Swaps in a minibinder against an archaeal nucleotidyltransferase

The target is an adenylyltransferase/cytidyltransferase family protein from unclassified Theionarchaea, or possibly one domain of it.

Target sequence: MKVVVAGTFDILHPGHLYLFEAAAALGDLYVIIARDENIEDSKKIVFTESERLALIQSLKPVKKAILGDKNDFFHPIESIQPDIIFLGPDQDEAWVRSEIEKRNLSITVRKLPERLPYSSTEIKKRICAQD

Starting binder, the first baseline: MSEEEERIEKYMKEFGFNNPENYDEDSKDNSVAIMVFSLLMAFYILAGASREEAFEKASQIYKDKELLLKLFETYLDSGPEGLIEFIQKLVKEQ

Computed backbone of the complex, before any changes:
């Protein structure tokens, strides 16, 4: 069973770890890392796509981390051929289901039911504000 | 191999060596260790360090087994907020 999670994954926090462990309980976890150019305001993140890829790939729950496609979010998903896309609580489930249907893919959508109160943006703000 | 790929390979190798063997084979301990390294790197980069400098400084903290253990204990006791405060104190004193 192959499970996919996708995201930016900048400064790691317990919310990320919770997501990866929940997804890895369902099968072999593949993580798609957003490319720098696809992040709306990439000046607000700390790590480059290569740094984020290296850190995520070092996590034991992660079978394989790969960079996303700059033009088509689903291109790497079609290459992996996952059984499950595991969504974080803030991701657009309706859009993902619509795209799966449009592309005639056989993928089950699962969603994390609860958000932990952590964010990379808030951590960055805490680090910067304490100068 | 590009300079960026060499830097990534260096991160992966150094991080694996800087995780004490007494973490071994608990997936949770590995994940916490990598999260701690992410926070250290972020702290140095946001303080103005180059990528190379941030990596070297974060890696030196990982070579100090007593300090690494304190970082883990701080995370377990006080969460990410306590860890950030501890790192800030550590950096100002050194």
């Amino acid at each position: 069973m192959k499970v996919v999670v996708a995201g930016t994954f900048d400064i790691l926090h317990p919310g990320h770890l919770y997501l990866f462990e929940a997804a890895a309980a369902l099968g072999d976890l593949y993580v798609i890392i957003a490319r720098d150019e696809n992040i709306e305001d990439s000046k607000k993140i700390v790590f480059t796509e290569s740094e984020r890829l290296a850190l995520i790939q070092s996590l034991k729950p992660v079978k394989k981390a790969i960079l996303g496609d700059k033009n088509d979010f689903f291109h790497p998903i079609e290459s992996i051929q996952p059984d499950i896309i595991f969504l974080g609580p803030d991701q657009d489930e309706a859009w993902v289901r619509s795209e799966i249907e449009k592309r005639n893919l056989s993928i089950t959508v699962r969603k994390l039911p609860e958000r932990l109160p952590y964010s990379s943006t808030e951590i960055k703000k805490r680090i910067c504000a304490q100068d | 191999m590009s300079e960026e790929e060499e830097r990534i390979e260096k991160y992966m190798k150094e991080f694996g060596f800087n995780n004490p063997e007494n973490y071994d084979e608990d997936s949770k301990d590995n994940s916490v260790a990598i999260m701690v390294f992410s926070l250290l790197m972020a702290f140095y980069i946001l303080a103005g360090a180059s990528r190379e400098e941030a990596f070297e400084k974060a890696s030196q903290i990982y070579k100090d087994k007593e300090l690494l253990l304190k970082l883990f204990e701080t995370y377990l006791d006080s969460g990410p907020e306590g860890l950030i405060e501890f790192i800030q104190k550590l950096v100002k004193e050194q």

The structures and the effect of each sequence change are inferred from computer predictions rather than measured.

Round 1 puts glutamate in place of the binder's Ser38 and phenylalanine in place of Ala42, and comes out far behind in the prediction, with no reliable pose. In the baseline, Ser38 hydrogen-bonds to the backbone of target Leu12, and Ala42 rests against target Ile11 and Phe47. Both sit on helix 2, where such close approaches probably leave little room for larger side chains.

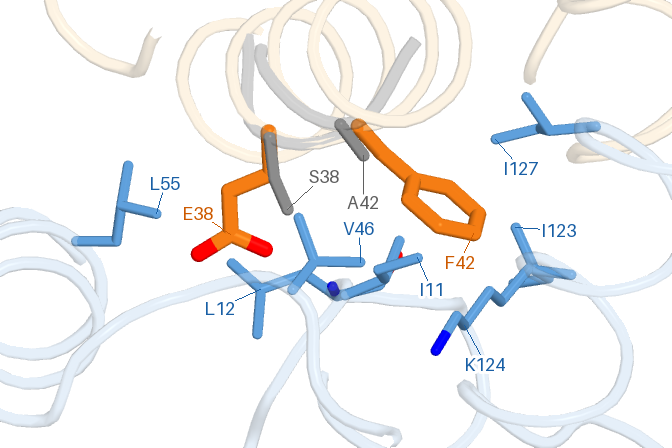
Glu38 and Phe42 laid onto the baseline pose near target Ile11, Leu12 and Val46, with old side chains gray, new ones orange and target residues blue. Only one of the repeated predictions is pictured each time, with dashes for its possible hydrogen bonds; the discussion ignores those that don't recur across predictions.

Round 2, with tryptophan in place of Ile34 and valine in place of Ala42, is predicted to bind far worse. Ile34, also on helix 2, lies against target Leu55, Ser58 and Leu59. The variant finds no convincing pose, and either enlargement could crowd the interface.

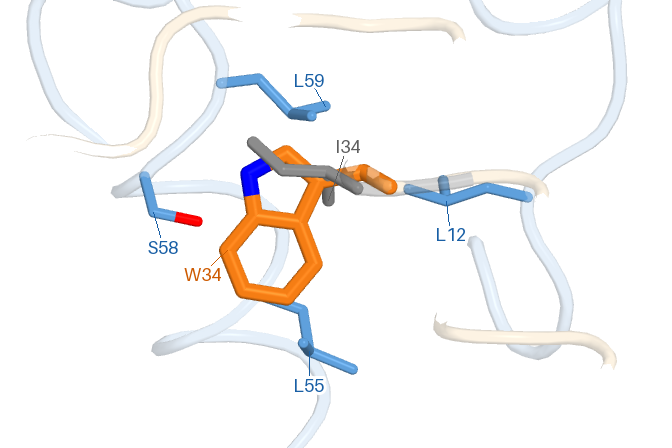
Tryptophan in place of Ile34, with target Leu55, Ser58 and Leu59.

Round 3 has valine in place of Ile34 and histidine in place of Arg51, and is expected to help. Valine keeps isoleucine's partners with less bulk. On helix 3, Arg51 forms a salt bridge with target Glu51 and a hydrogen bond to the backbone of target Val46; histidine trades these for a hydrogen bond to that glutamate. Binder Asp24 gains a backbone hydrogen bond to target Lys60. Neither swap can be credited alone, and both enter the baseline.

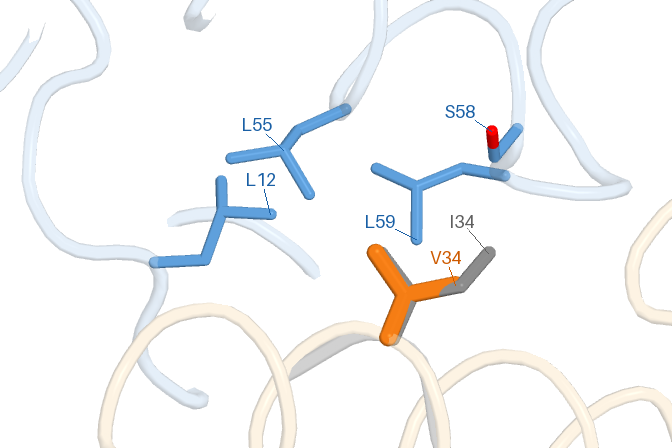
Valine in place of Ile34, with target Leu55, Ser58 and Leu59.

Round 4 tries threonine in place of Val34 and methionine in place of Leu46, and falls far behind in the prediction. Threonine hydrogen-bonds to target Ser58 but brings a hydroxyl among leucines, which may be costly. Leu46, on helix 2, touches target Val46, Lys124, Ile127 and Cys128; methionine misses the cysteine. Binder Asn30 also loses its hydrogen bonds to the target backbone.

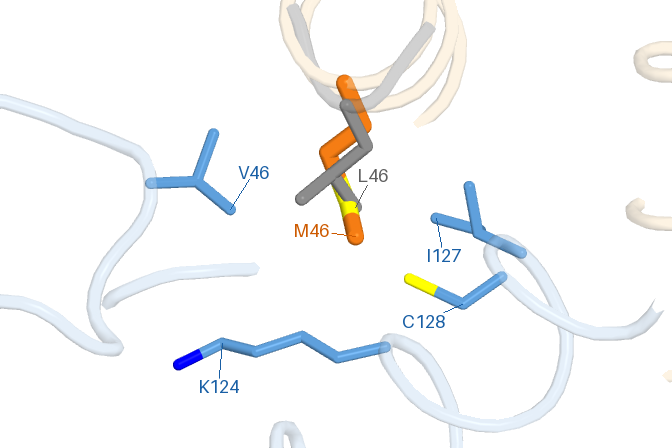
Methionine in place of Leu46, with target Val46, Lys124, Ile127 and Cys128.

Glutamine in place of Glu25 and phenylalanine in place of Leu46 are expected to hurt badly in round 5. Glu25, in a loop, only grazes target Lys60, whereas Leu46 is well surrounded. A rigid ring may fit poorly there, but no dependable pose emerges to show it.

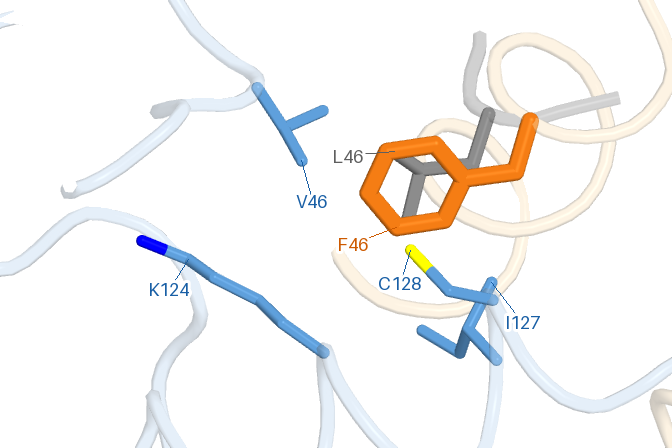
Phenylalanine in place of Leu46, with target Val46, Lys124, Ile127 and Cys128.

Round 6, with asparagine in place of Tyr75 and tryptophan in place of Glu81, comes out about level in the prediction. Asparagine gives up tyrosine's contact from helix 4 to target Pro14. On helix 5, tryptophan exchanges a salt bridge with target Arg126 for packing against target Tyr118, Glu122, Ile123 and Arg126. Gains and losses may cancel, and the baseline stands.

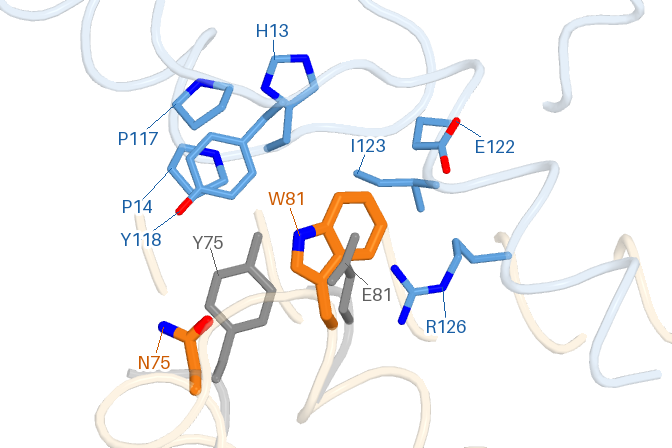
Trp81 and Asn75, with target Pro14, Tyr118, Ile123 and Arg126.

In round 7, serine in place of Ile84 and glutamate in place of Gln88 are predicted to bind worse. On helix 5, serine loses isoleucine's packing against target Arg126 and Ile127, while glutamate settles against target Gln130, which glutamine only brushes. The pose shifts and binder Leu46 loses contacts, suggesting that bulk at 84 helps seat the binder.

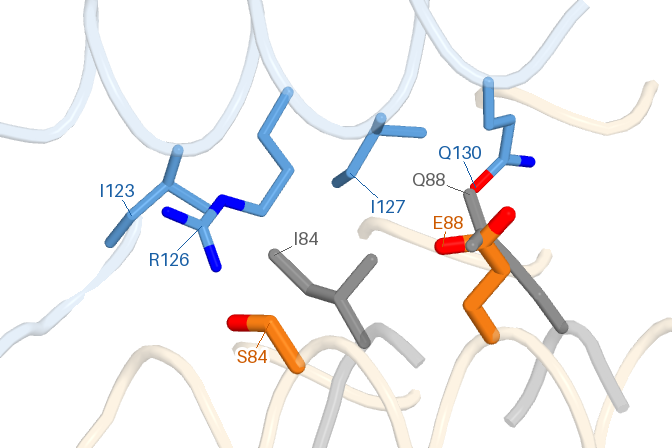
Ser84 and Glu88, with target Arg126, Ile127 and Gln130.

Round 8 puts phenylalanine in place of both Met35 and Ile84, with little predicted change. Phe35, on helix 2, covers the same target residues as methionine: Leu12, His13, Pro14 and Leu17. Phe84 keeps target Arg126 and trades Ile127 for Ile123. Both sites seem to accept a large nonpolar ring, but neither swap is kept.

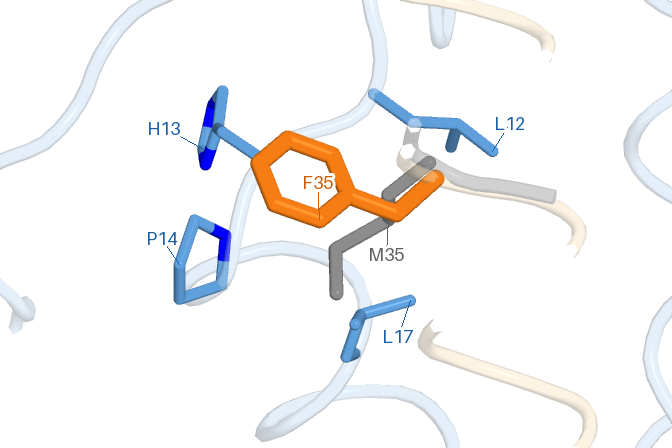
Phenylalanine in place of Met35, with target Leu12, His13, Pro14 and Leu17.

Round 9 brings asparagine in place of Ser27 and tryptophan in place of Ile45, and is predicted to bind much worse. On helix 2, Ser27 touches target Lys60 and Ile45 meets target Val46 and Phe47. The model cannot place the variant with confidence, perhaps because tryptophan is too large to lie against that loop.

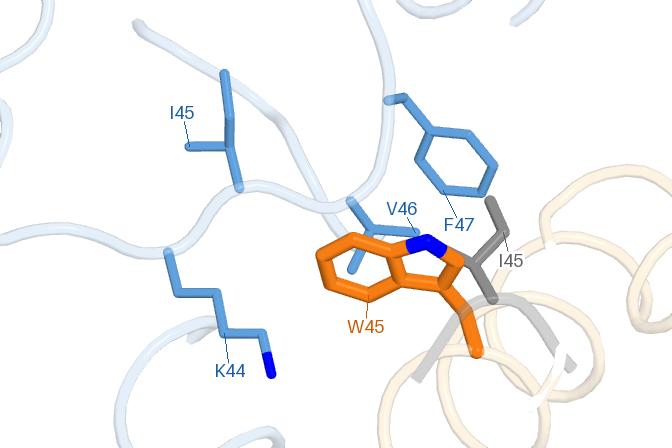
Tryptophan in place of Ile45, with target Val46 and Phe47.

With histidine in place of Glu5 and lysine in place of His51, round 10 trails far behind in the prediction. His5, on helix 1, makes new contacts with target Ser50, Leu53 and Ala54, and lysine replaces histidine's hydrogen bond to target Glu51 with a salt bridge. These apparent gains do not explain the result, although binder Ile45 does lose target Phe47.

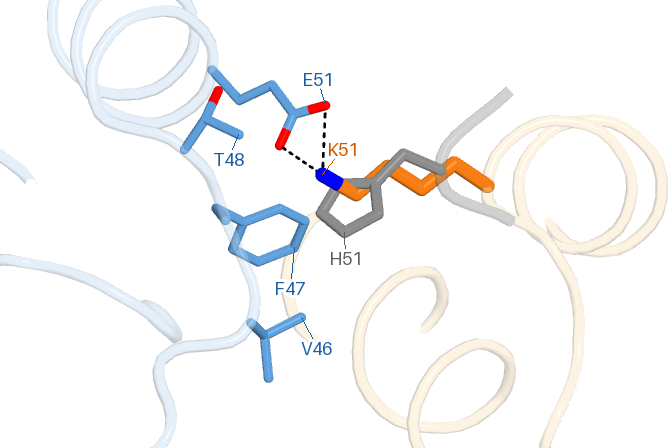
Lysine in place of His51, with target Phe47, Thr48 and Glu51.

Round 11, with isoleucine in place of Val34 and tyrosine in place of Met35, is expected to hurt. Both keep their predecessors' partners, while binder Pro80 and Ile84 lose target Ile123 and Ile127, respectively. Extra bulk at 34 or a hydroxyl at 35 could be responsible, but the contacts do not decide it.

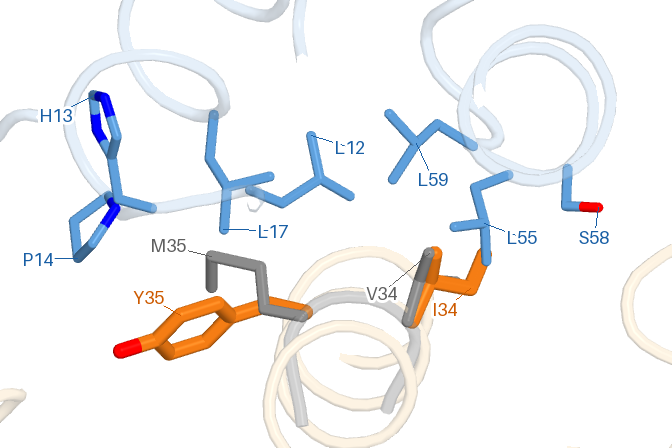
Ile34 and Tyr35, with target Leu12, Pro14, Leu17, Leu55 and Leu59.

Aspartate in place of Glu4 and phenylalanine in place of His51 leave round 12 far behind in the prediction. Glu4, on helix 1, hydrogen-bonds to target Thr48 and touches Ser50; the shorter aspartate makes no lasting contact. Phenylalanine still touches target Glu51 but cannot hydrogen-bond to it, plausibly leaving the carboxylate poorly satisfied.

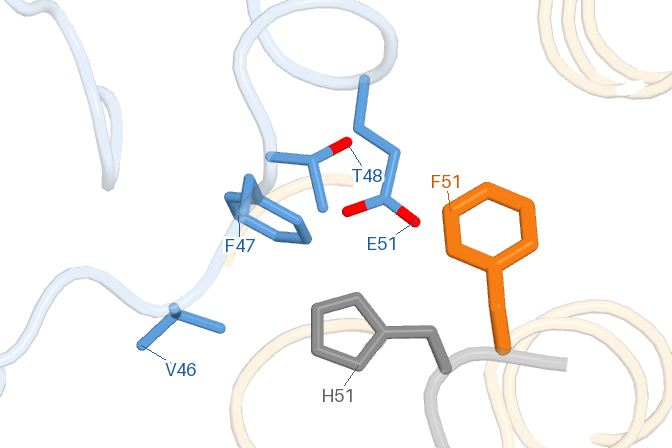
Phenylalanine in place of His51, with target Phe47, Thr48 and Glu51.

Round 13 puts arginine in place of Ala42 and tyrosine in place of Phe43, and is expected to hurt severely. No trustworthy pose results. Both swaps add size and polarity where helix 2 meets nonpolar target residues, Ile11 and Phe47 at position 42 and Ile127 at position 43, a likely mismatch.

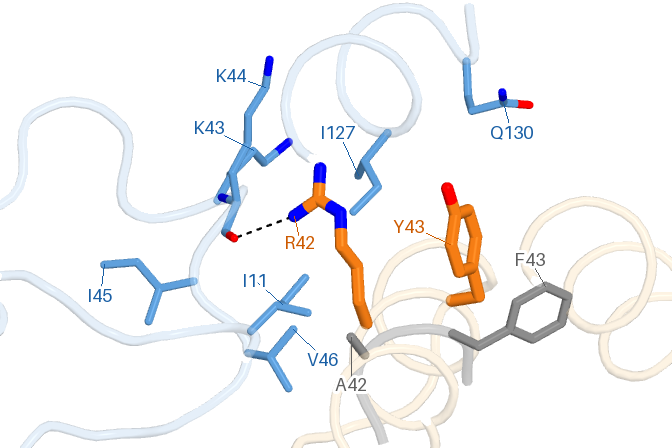
Arg42 and Tyr43, with target Ile11, Val46 and Ile127.

In round 14, tyrosine in place of Ile8 and valine in place of Ser27 make little predicted difference. On helix 1, tyrosine keeps isoleucine's contact with target Glu51 but loses Ala54. Valine adds target Pro61 to serine's contact with Lys60. These positions appear tolerant, and the baseline is unchanged.

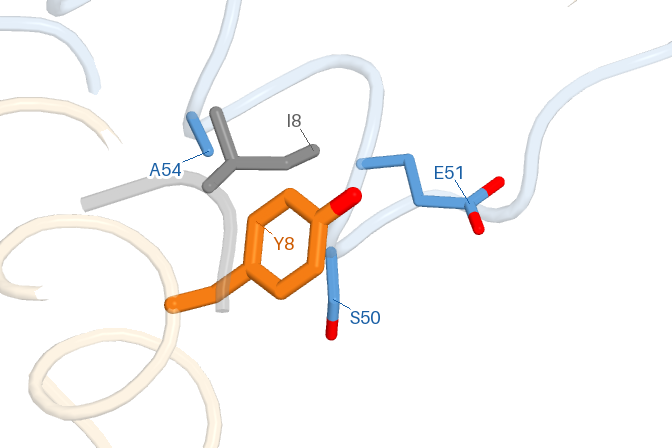
Tyrosine in place of Ile8, with the old binder laid onto the new pose beside target Ser50, Glu51 and Ala54.

Round 15, with glutamate in place of Val34 and glycine in place of Ala42, is predicted to bind far worse, and its pose is uncertain. Glutamate would bring a charge against target Leu55 and Leu59. Glycine removes the methyl group facing target Ile11 and Phe47 and may loosen helix 2.

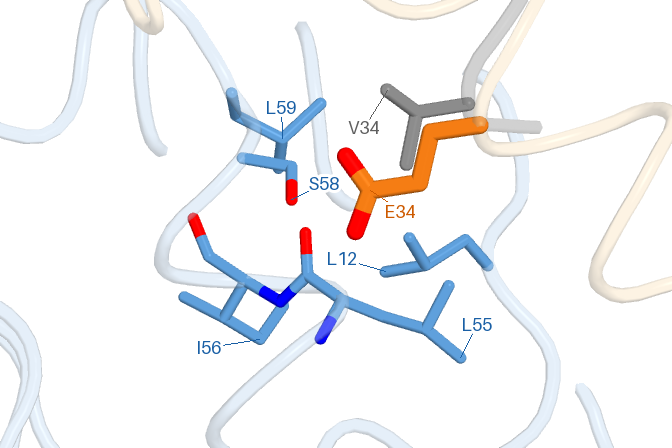
Glutamate in place of Val34, laid onto the baseline pose near target Leu55, Ser58 and Leu59.

Round 16 has tyrosine in place of Asn30 and leucine in place of Ile84, and comes out far behind in the prediction. From helix 2, asparagine's amide hydrogen-bonds to the backbone of target Ser58 and Lys60; tyrosine merely leans on the lysine. Leu84 gives up target Ile127 and only skims Ile123 and Arg126. Both losses may contribute.

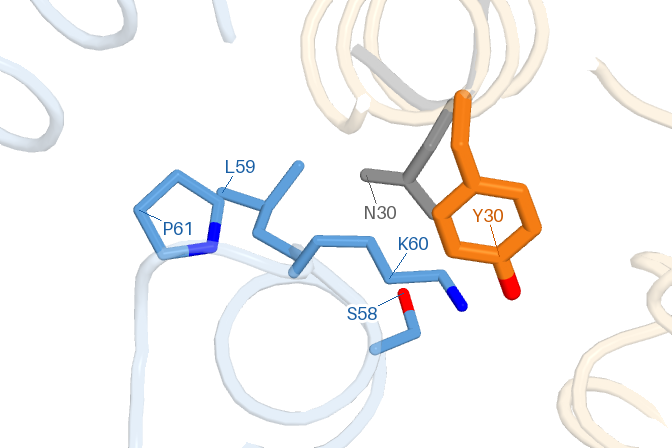
Tyrosine in place of Asn30, with target Ser58, Leu59 and Lys60.

Asparagine in place of Glu4 and phenylalanine in place of Tyr75 are roughly neutral in the prediction for round 17. Asparagine hydrogen-bonds to target Glu51 instead of Thr48 and removes a negative charge near that glutamate. Phenylalanine still meets target Pro14, so the tyrosine hydroxyl seems dispensable. Neither swap is adopted.

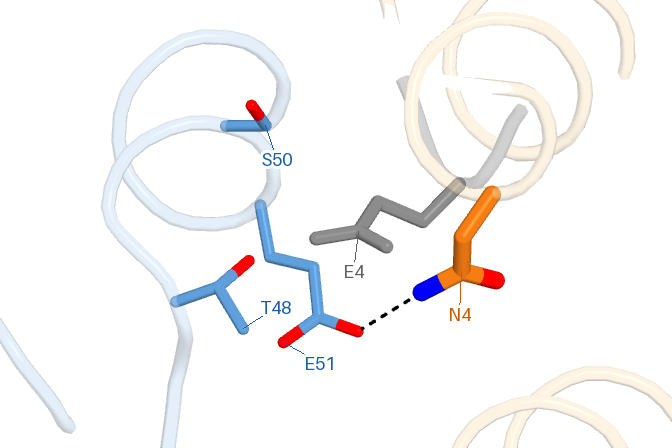
Asparagine in place of Glu4, with target Thr48, Ser50 and Glu51.

Round 18 puts lysine in place of Ala47 and arginine in place of Leu68, and comes out ahead in the prediction. Ala47, on helix 2, has no stable target contact. The longer, positive lysine lies against target Ile127, hydrogen-bonds to its backbone and forms a salt bridge with target Asp131. Position 68, on helix 4, makes no lasting contact before or after. The lysine's contacts offer an explanation, but it is not tested alone. Both swaps join the baseline.

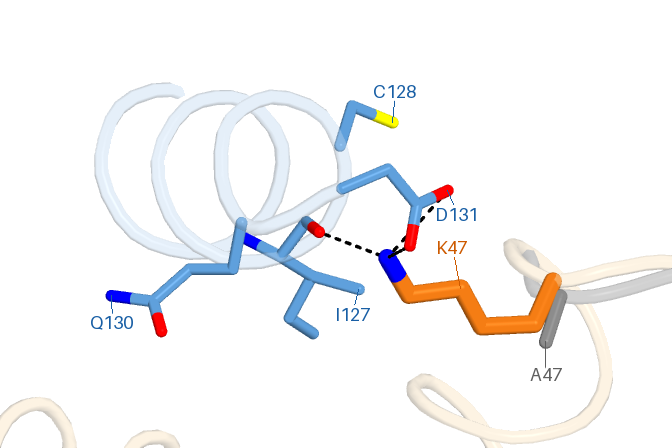
Lysine in place of Ala47, with target Ile127, Gln130 and Asp131.

Round 19, with methionine in place of Ser31 and leucine in place of Ile84, is predicted to bind worse. On helix 2, serine touches only target Leu17, and methionine adds Glu21, Leu59 and Pro61. Leucine keeps target Ile127 but loses Arg126 and Gln130, which may outweigh those additions. The baseline stays.

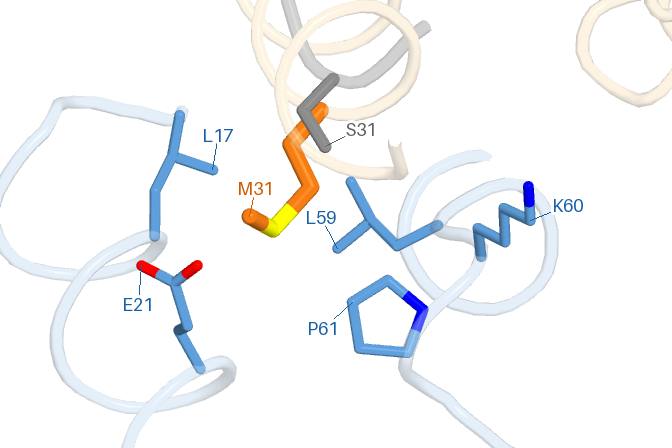
Methionine in place of Ser31, with target Leu17, Glu21, Leu59 and Pro61.

The best design is that of round 18, carrying Val34, Lys47, His51 and Arg68. It is predicted to bind far better than the starting binder, with a confidently modelled interface.

Final sequence: MSEEEERIEKYMKEFGFNNPENYDEDSKDNSVAVMVFSLLMAFYILKGASHEEAFEKASQIYKDKELRLKLFETYLDSGPEGLIEFIQKLVKEQ

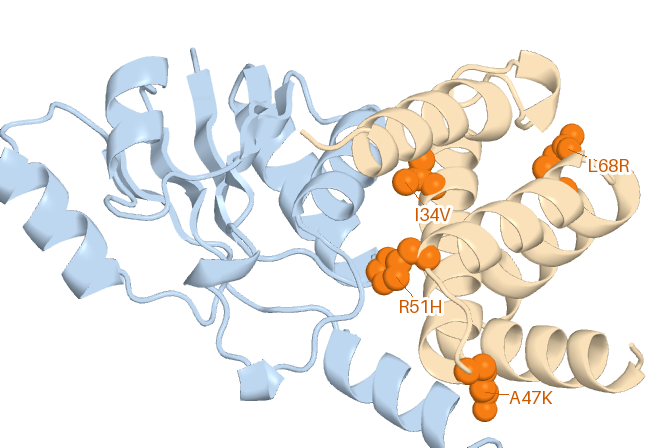
The final complex, with the target pale blue, the binder pale orange and side chains that differ from the start as orange spheres.

Because every round pairs two swaps, preferences at single positions are inferences. The predictions favor a closely fitted, mostly nonpolar helix 2: valine at binder position 34 against target Leu55 and Leu59, methionine or phenylalanine at 35 over target Pro14 and Leu17, serine at 38 for the backbone of target Leu12, and alanine at 42 against target Ile11 and Phe47. Binder Phe43, Ile45 and Leu46 extend this surface over target Val46, Phe47 and Ile127.

Around that core, the predictions favor histidine at binder position 51 for target Glu51, lysine at 47 for target Asp131, and isoleucine or phenylalanine at 84 beside target Arg126. Asparagine at 30 is also worth keeping, although its backbone hydrogen bonds are not evident in the final model. Binder positions 8, 27, 75 and 81 appear more forgiving. The predictions disfavor polar or very large residues at 34, departures from alanine at 42, added bulk at 38, 45 or 46, and serine or leucine at 84.